# Mutating a nanobody against a DUF2508 domain-containing protein

The target, a DUF2508 domain-containing protein from Oscillospiraceae: MKEAFGPADNIADGKMYLRLAADMDNRIAELRDRFNSTGDMQFYYKIQELKKIRREHRDTAALLLRRGELREREKAGKGEHCR

The starting binder, a 120-residue nanobody: EVQLVESGGGLVQAGGSLRLSCAASGFTVSGNDATWYRQAPGKEREWVAAISSDDFTLYADSVKGRFTISRDNSKNTVYLQMNSLKPEDTAVYYCNVKRRLSSGNILDYWGQGTQVTVSS

In silico complex, binder last:
Amino acid sequence: MKEAFGPADNIADGKMYLRLAADMDNRIAELRDRFNSTGDMQFYYKIQELKKIRREHRDTAALLLRRGELREREKAGKGEHCR
Amino acid sequence: EVQLVESGGGLVQAGGSLRLSCAASGFTVSGNDATWYRQAPGKEREWVAAISSDDFTLYADSVKGRFTISRDNSKNTVYLQMNSLKPEDTAVYYCNVKRRLSSGNILDYWGQGTQVTVSS
């Protein structure tokens, strides 16, 4: 079993991925403004690409947060600080 | 066999620079997410920089503007360029790569770490 970090590290990792996803919101908003002002379809296609990446980051975050919560409960059930 | 090997750590004066390398074998860094972590004695490990499979980057506030993460797919290596180093950057630095499986699960790969020591 490849143990990376304890439960807290998985939760921090998940939050990092939520920040990556939030950065996509800002990028999408900027591109949406450019598409609205120019009508240039290159911005529309880029927006669709960023939405896919945002979803991937959100899915990764959800997985890591769940893993961290499960590992934290498992550690608490053993009654000691485990890695 | 999958392996990550960090290198480039060492002793450097405050204000100096180092470049850490994380060389992968057994899989490609292209298409995967990479993150540099650090851990100082007596402190929790913390992420400092991440680069997504699509080359989007994220930095912790404490290193933003000083550190740069990058990836060279031709060398299958992830880098951390650390400029304007401070004594508080002293830590063991770890490379992490997350590989998404077709099942939807994520495998974490870790290197052994490389020591960075910044003297005042």

The site is mostly helical. Target Met16, Tyr17 and Leu20 offer a largely nonpolar surface, bordered by charged residues including Asp13, Arg19, Glu56 and Arg67. The binder meets it with its three CDR loops and part of its framework. Numbering is sequential along each chain and follows no antibody scheme.

All structures and binding outcomes here are computed, not measured. Each candidate mutates the current lead, initially the starting binder, and is compared with it.

1. Does Arg100→Gln + Asp108→Tyr leave predicted binding intact? No, it impairs it severely. In the current lead, these CDR3 residues both make polar contacts: Arg100 hydrogen-bonds to target Thr60, and Asp108 forms a salt bridge with target Arg67, though it also sits near the like-charged Asp13. Tyrosine cannot keep that bridge, but the candidate has no reliable pose, so the cause stays uncertain.

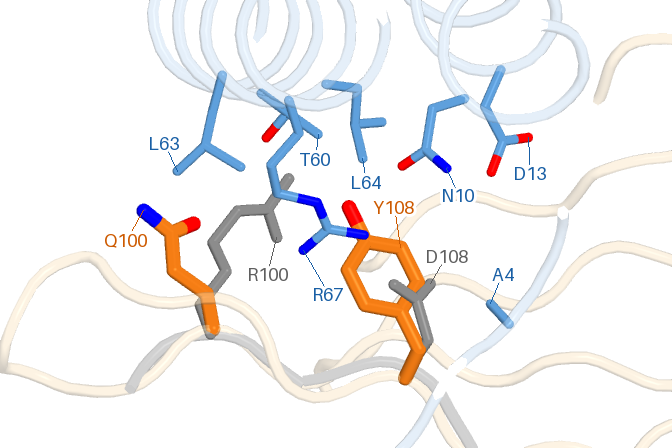
Arg100→Gln + Asp108→Tyr overlaid on the earlier pose near target Asp13, Thr60 and Arg67, with old side chains gray, new ones orange and target residues blue. Here and below, any dashes link polar atoms that lie close in one sampled model; the text goes by what most predictions agree on, which may be fewer bonds.

2. Would Phe56→Met + Asn105→Ser make a stronger or a weaker binder? Weaker, the prediction suggests. Phe56 in CDR2 rests against target Met24, Arg27, Leu50 and Ile53. Methionine keeps the first two and adds Asp23, but loses Leu50 and Ile53, and that lost hydrophobic packing may matter. Elsewhere, one salt bridge replaces another, while CDR3 position 105 gives up only a glancing contact with target Leu63.

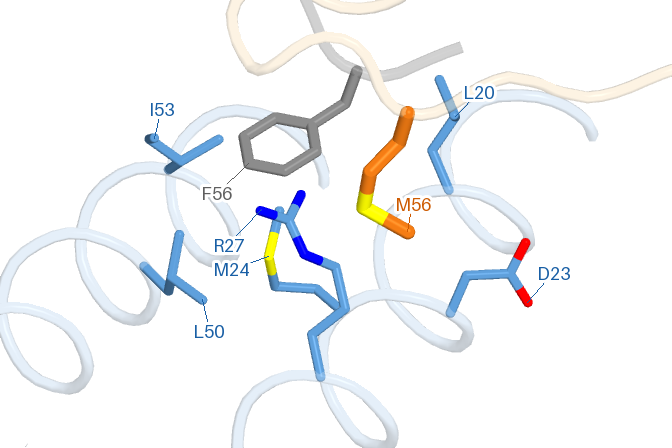
Phe56→Met among target Met24, Arg27, Leu50 and Ile53.

3. Is predicted binding lower or higher after Leu58→Asp + Lys98→Tyr? Much lower. Leu58 in CDR2 lies against target Met16, Arg19 and Leu20, while Lys98 in CDR3 pairs with target Asp13 and touches Tyr17 and Leu64. No dependable pose emerges. Putting a carboxylate on a greasy patch and removing a salt bridge could both be costly.

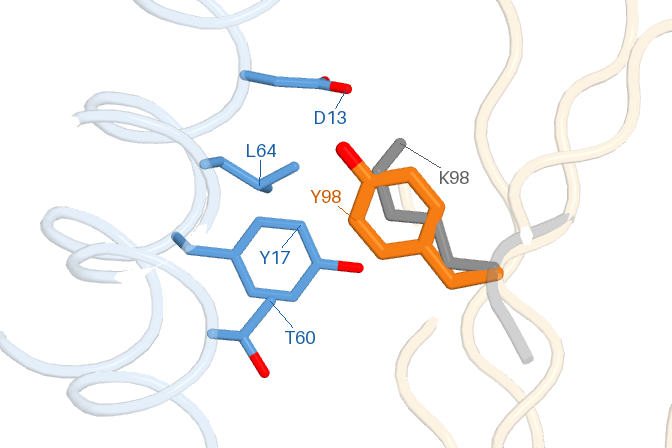
Lys98→Tyr overlaid on the earlier pose, with target Asp13, Tyr17 and Leu64.

4. How does Asp33→Ser + Asp108→Glu affect the computed favourability of binding? It goes down sharply. Asp33 in CDR1 touches and hydrogen-bonds to target Tyr17, which a shorter serine may fail to reach. Glutamate preserves the charge that pairs with target Arg67 but extends it farther. The candidate cannot be placed with confidence, so neither effect can be checked.

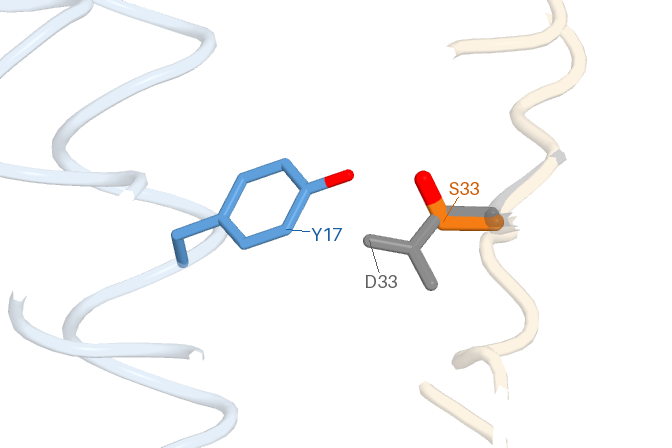
Asp33→Ser overlaid on the earlier pose beside target Tyr17.

5. Can Asp54→Ala + Lys98→Arg out-bind the current lead? Yes, by a wide predicted margin, and it becomes the current lead. Asp54 in CDR2 sits near target Glu49 and Glu56; alanine probably relieves that repulsion while still touching Ile53. Arg98 stays against target Tyr17 but lacks lysine's Asp13 salt bridge and Leu64 contact. The pose shifts: binder Ser52 gains packing with target Leu20 and a hydrogen bond to His57, and binder Arg45 moves from target Phe5 and Asp9 to Pro7. Neither mutation can be credited alone.

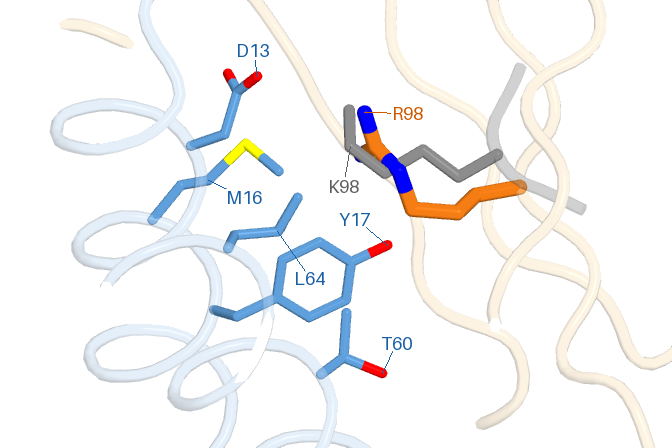
Lys98→Arg near target Asp13, Tyr17 and Leu64.

6. What happens to modelled affinity with Asp33→Asn + Leu58→Val? It falls. Asn33 still touches target Tyr17 but loses the hydrogen bond, and the shorter Val58 no longer reaches target Met16. Binder Arg100 also loses its hydrogen bonds to target Glu56 and Thr60. New backbone hydrogen bonds elsewhere apparently do not compensate.

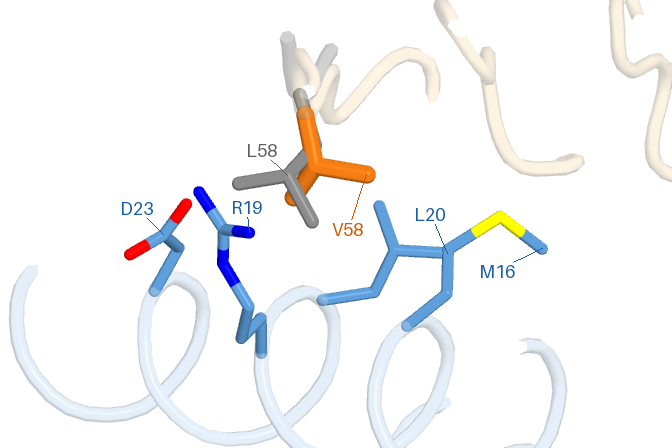
Leu58→Val beside target Met16, Arg19 and Leu20.

7. Is binding expected to stay intact after Ser52→Ala + Leu58→Gly? No, it suffers greatly. Alanine lacks the hydroxyl that Ser52 offers target His57, and glycine removes the side chain covering target Met16, Arg19 and Leu20. Stripping CDR2 of both is a plausible cause, although there is no trustworthy pose to confirm it.

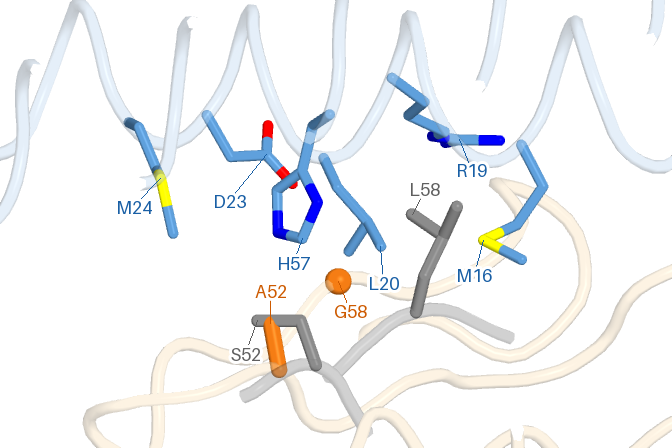
Ser52→Ala + Leu58→Gly with target Met16, Arg19, Leu20 and His57.

8. Would Ser52→Trp + Arg98→Leu be a stronger or a weaker candidate? Far weaker, by prediction. Tryptophan may be too bulky for serine's place against target Leu20 and His57, and leucine lacks the reach and polar tip of the arginine beside target Tyr17. These remain inferences, since the candidate finds no convincing pose.

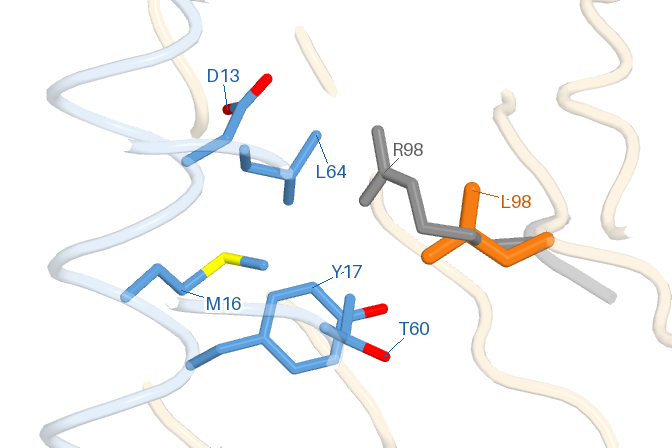
Arg98→Leu overlaid on the earlier pose near target Asp13, Met16 and Tyr17.

9. Is computed binding lower or higher after Ser52→Thr + Arg100→Phe? Much lower. Thr52 keeps its packing with target Leu20 and His57 but loses the hydrogen bond. Phe100 touches target Thr60, yet cannot replace arginine's hydrogen bonds to that residue and the Glu56 backbone. The pose shifts and gains salt bridges elsewhere, which seem not to repay the losses.

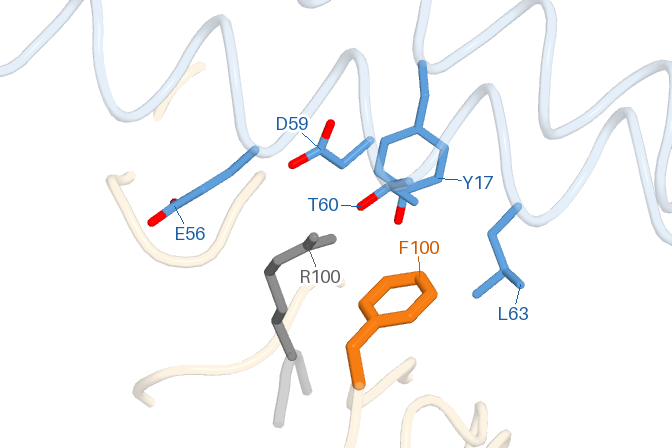
Arg100→Phe near target Glu56, Asp59 and Thr60.

10. How does the predicted favourability of binding respond to Leu58→Ser + Arg98→Lys? It drops steeply. Ser58 hydrogen-bonds to target Asp23 but leaves Met16. Lys98 recovers its salt bridge with target Asp13 as the pose shifts. The new polar contacts may be worth less than leucine's packing or the pose adopted with arginine.

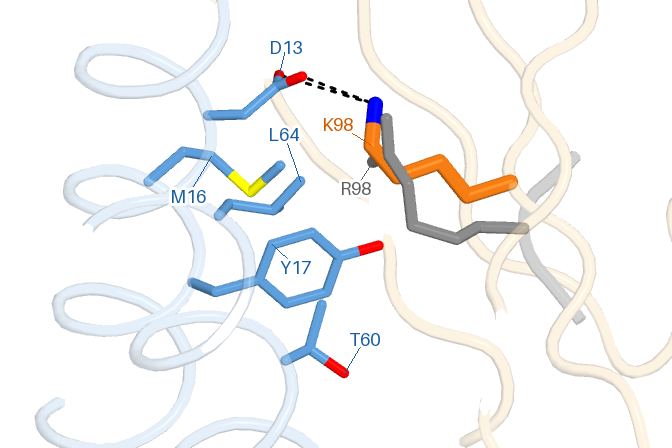
Arg98→Lys with target Asp13, Tyr17 and Leu64.

11. Can Tyr59→Pro + Ile106→Pro out-bind the current lead? No, the prediction is roughly a tie, and the lead stays. Tyr59 in CDR2 only grazes target Arg19, so there is little contact to lose. In CDR3, Pro106 retains target Leu63 while giving up isoleucine's contacts with Thr60 and Leu64, suggesting that a partial nonpolar contact suffices.

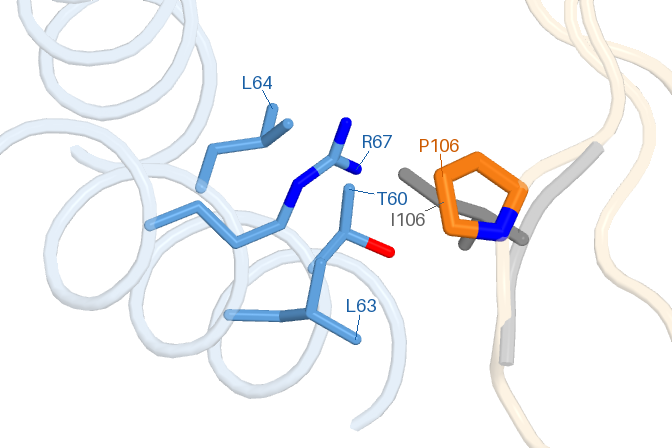
Ile106→Pro beside target Thr60, Leu63 and Leu64.

12. What happens to predicted affinity when Asn32→Leu + Arg100→Tyr is introduced? It rises, and this candidate becomes the current lead. Tyr100 trades arginine's hydrogen bonds to target Glu56 and Thr60 for one to Asp59, while lying against Glu56 and Asp59. A ring tipped with a hydroxyl may suit this spot, a combination that neither glutamine nor phenylalanine offers. Position 32 in CDR1 makes no lasting target contact before or after, but an indirect contribution remains possible.

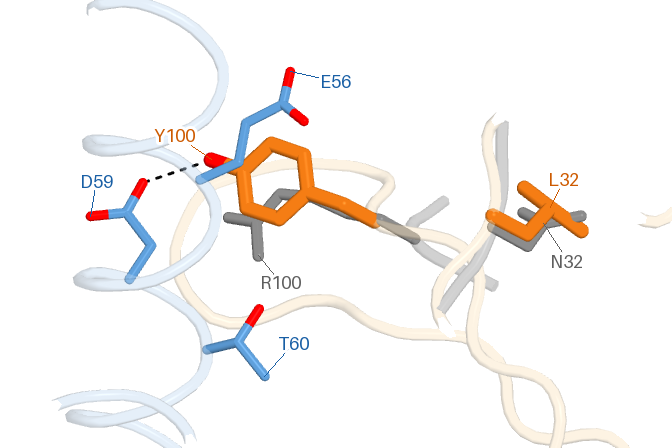
Asn32→Leu + Arg100→Tyr with target Glu56, Asp59 and Thr60.

13. Does Asp33→Ser + Asn105→Ser preserve modelled binding? No, it weakens it greatly. Ser33 only brushes target Tyr17, without aspartate's hydrogen bond, and binder Ser52 loses its bond to target His57. Position 105 skims target Leu63 either way, so the contacts point toward position 33 without isolating it.

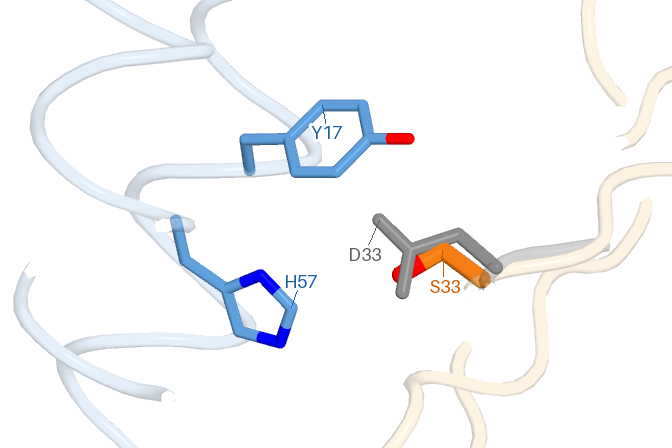
Asp33→Ser near target Tyr17 and His57.

14. Would Leu107→Ile + Asp108→Tyr bind more strongly or more weakly? More weakly, according to the prediction. Position 107 in CDR3 has no stable target contact in either form. Asp108 now only grazes target Met1, whereas Tyr108 touches target Ala8 and hydrogen-bonds to Asp9. Binder Lys64 approaches the like-charged target Arg19, but the contacts do not clearly explain the decline.

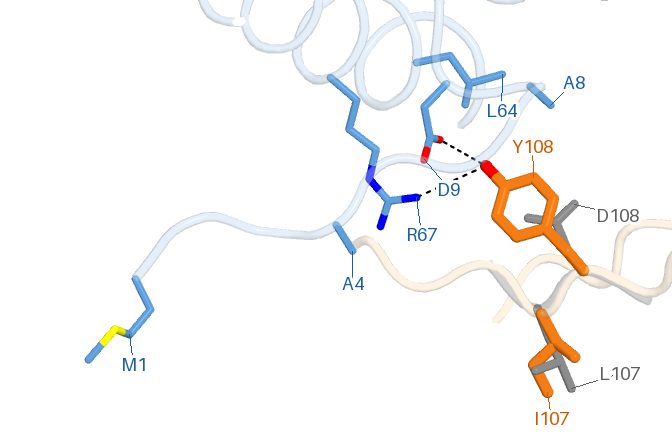
Leu107→Ile + Asp108→Tyr with target Met1, Ala8 and Asp9.

15. Is expected binding lower or higher after Ile106→Val + Leu107→Gln? Far lower. The smaller Val106 loses isoleucine's hold on target Thr60 and Leu63, whereas proline earlier kept Leu63. Losing this patch entirely may be the cost. Gln107, like leucine, makes no persistent target contact, though it could alter the loop's shape.

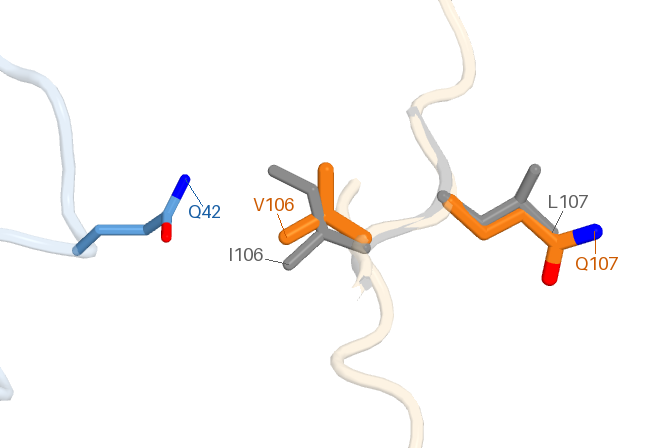
Ile106→Val + Leu107→Gln, with the old binder overlaid on the new pose and target Gln42 drawn.

16. How is the computed favourability of binding affected by Asp33→Lys + Phe56→Val? It goes down heavily. Lysine reverses the charge of the residue that hydrogen-bonds to target Tyr17, and valine removes the ring lying across target Asp23, Met24 and Arg27. Either could contribute, and no reliable pose is available to distinguish them.

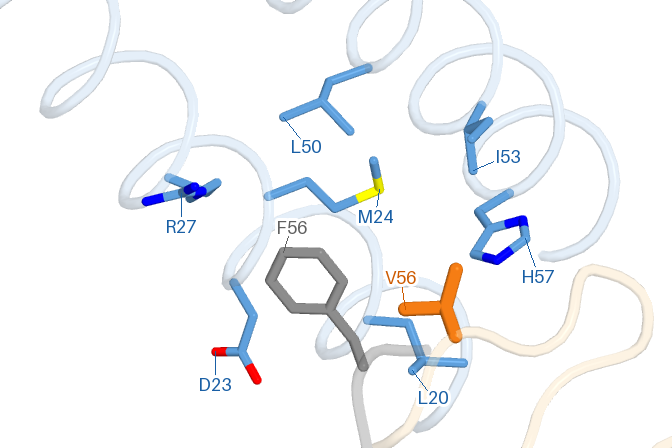
Phe56→Val among target Asp23, Met24 and Arg27.

17. Can Phe56→Thr + Ile106→Leu out-bind the current lead? No, it is predicted to be about level, and is not carried forward. Thr56 leaves target Met24, touches Leu20 and hydrogen-bonds to Asp23 and Arg27. Leu106 keeps target Thr60 and Leu63. Threonine's new bonds may offset the missing ring and the hydrogen bonds lost by binder Ser52 and Tyr100.

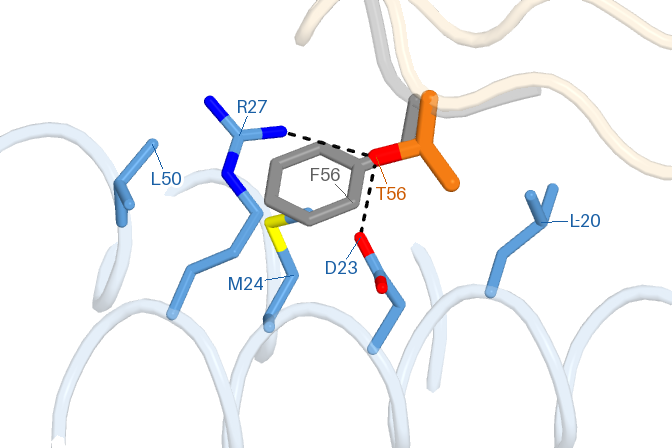
Phe56→Thr near target Leu20, Asp23 and Arg27.

18. What happens to modelled affinity with Ser103→Asn + Asp108→Thr? It holds about steady, and the current lead stays. These CDR3 positions give up only faint contacts with target Asp59 and Met1, respectively. Binder Arg98 also loses a hydrogen bond to target Tyr17, and binder Trp47 leaves target Ala12, without evident cost.

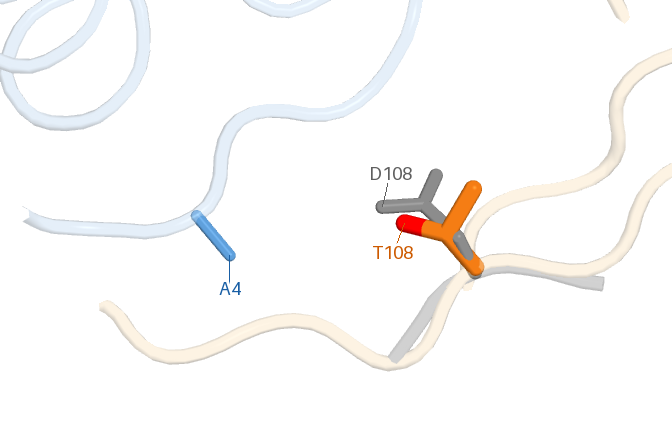
Asp108→Thr with target Ala4.

The best design overall is candidate 12, which carries Asn32→Leu + Asp54→Ala + Lys98→Arg + Arg100→Tyr. It has a confidently modelled interface and is predicted to bind far better than the starting binder.

Its sequence: EVQLVESGGGLVQAGGSLRLSCAASGFTVSGLDATWYRQAPGKEREWVAAISSADFTLYADSVKGRFTISRDNSKNTVYLQMNSLKPEDTAVYYCNVRRYLSSGNILDYWGQGTQVTVSS

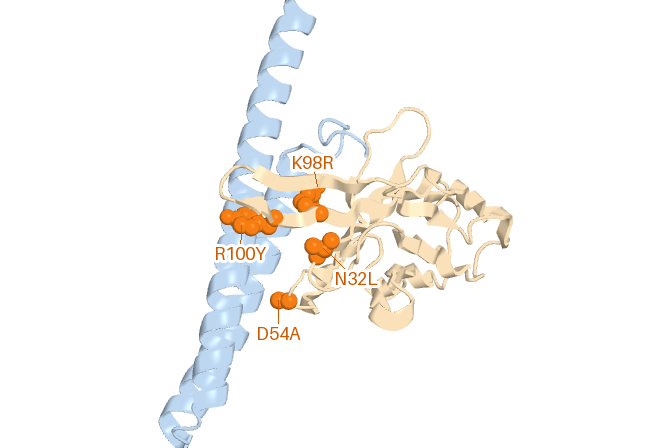
The whole final complex, with the target pale blue, the binder pale orange and side chains that differ from the start as orange spheres.

What does this target want from a binder? Because the mutations come in pairs, preferences at single positions are inferences. The predictions favor nonpolar cover for target Met16 and Leu20, supplied by binder Leu58, with Thr35, Trp47 and Ala50 also meeting Met16. Around that patch, they favor binder Asp33 and Arg98 against target Tyr17, and a small hydroxyl-bearing Ser52 against target His57. Near the target's acidic Glu49, Glu56 and Asp59, they favor a small, neutral residue at binder position 54 and a ring that can hydrogen-bond at 100.

There is more freedom at binder position 56, where either phenylalanine's packing or threonine's hydrogen bonds can serve, and at 106, where isoleucine, leucine and proline all reach target Leu63. The predictions argue against shrinking Leu58 or making it polar, replacing Asp33 or Ser52, returning an acid to position 54, putting tyrosine at 108, or letting position 106 lose the target altogether.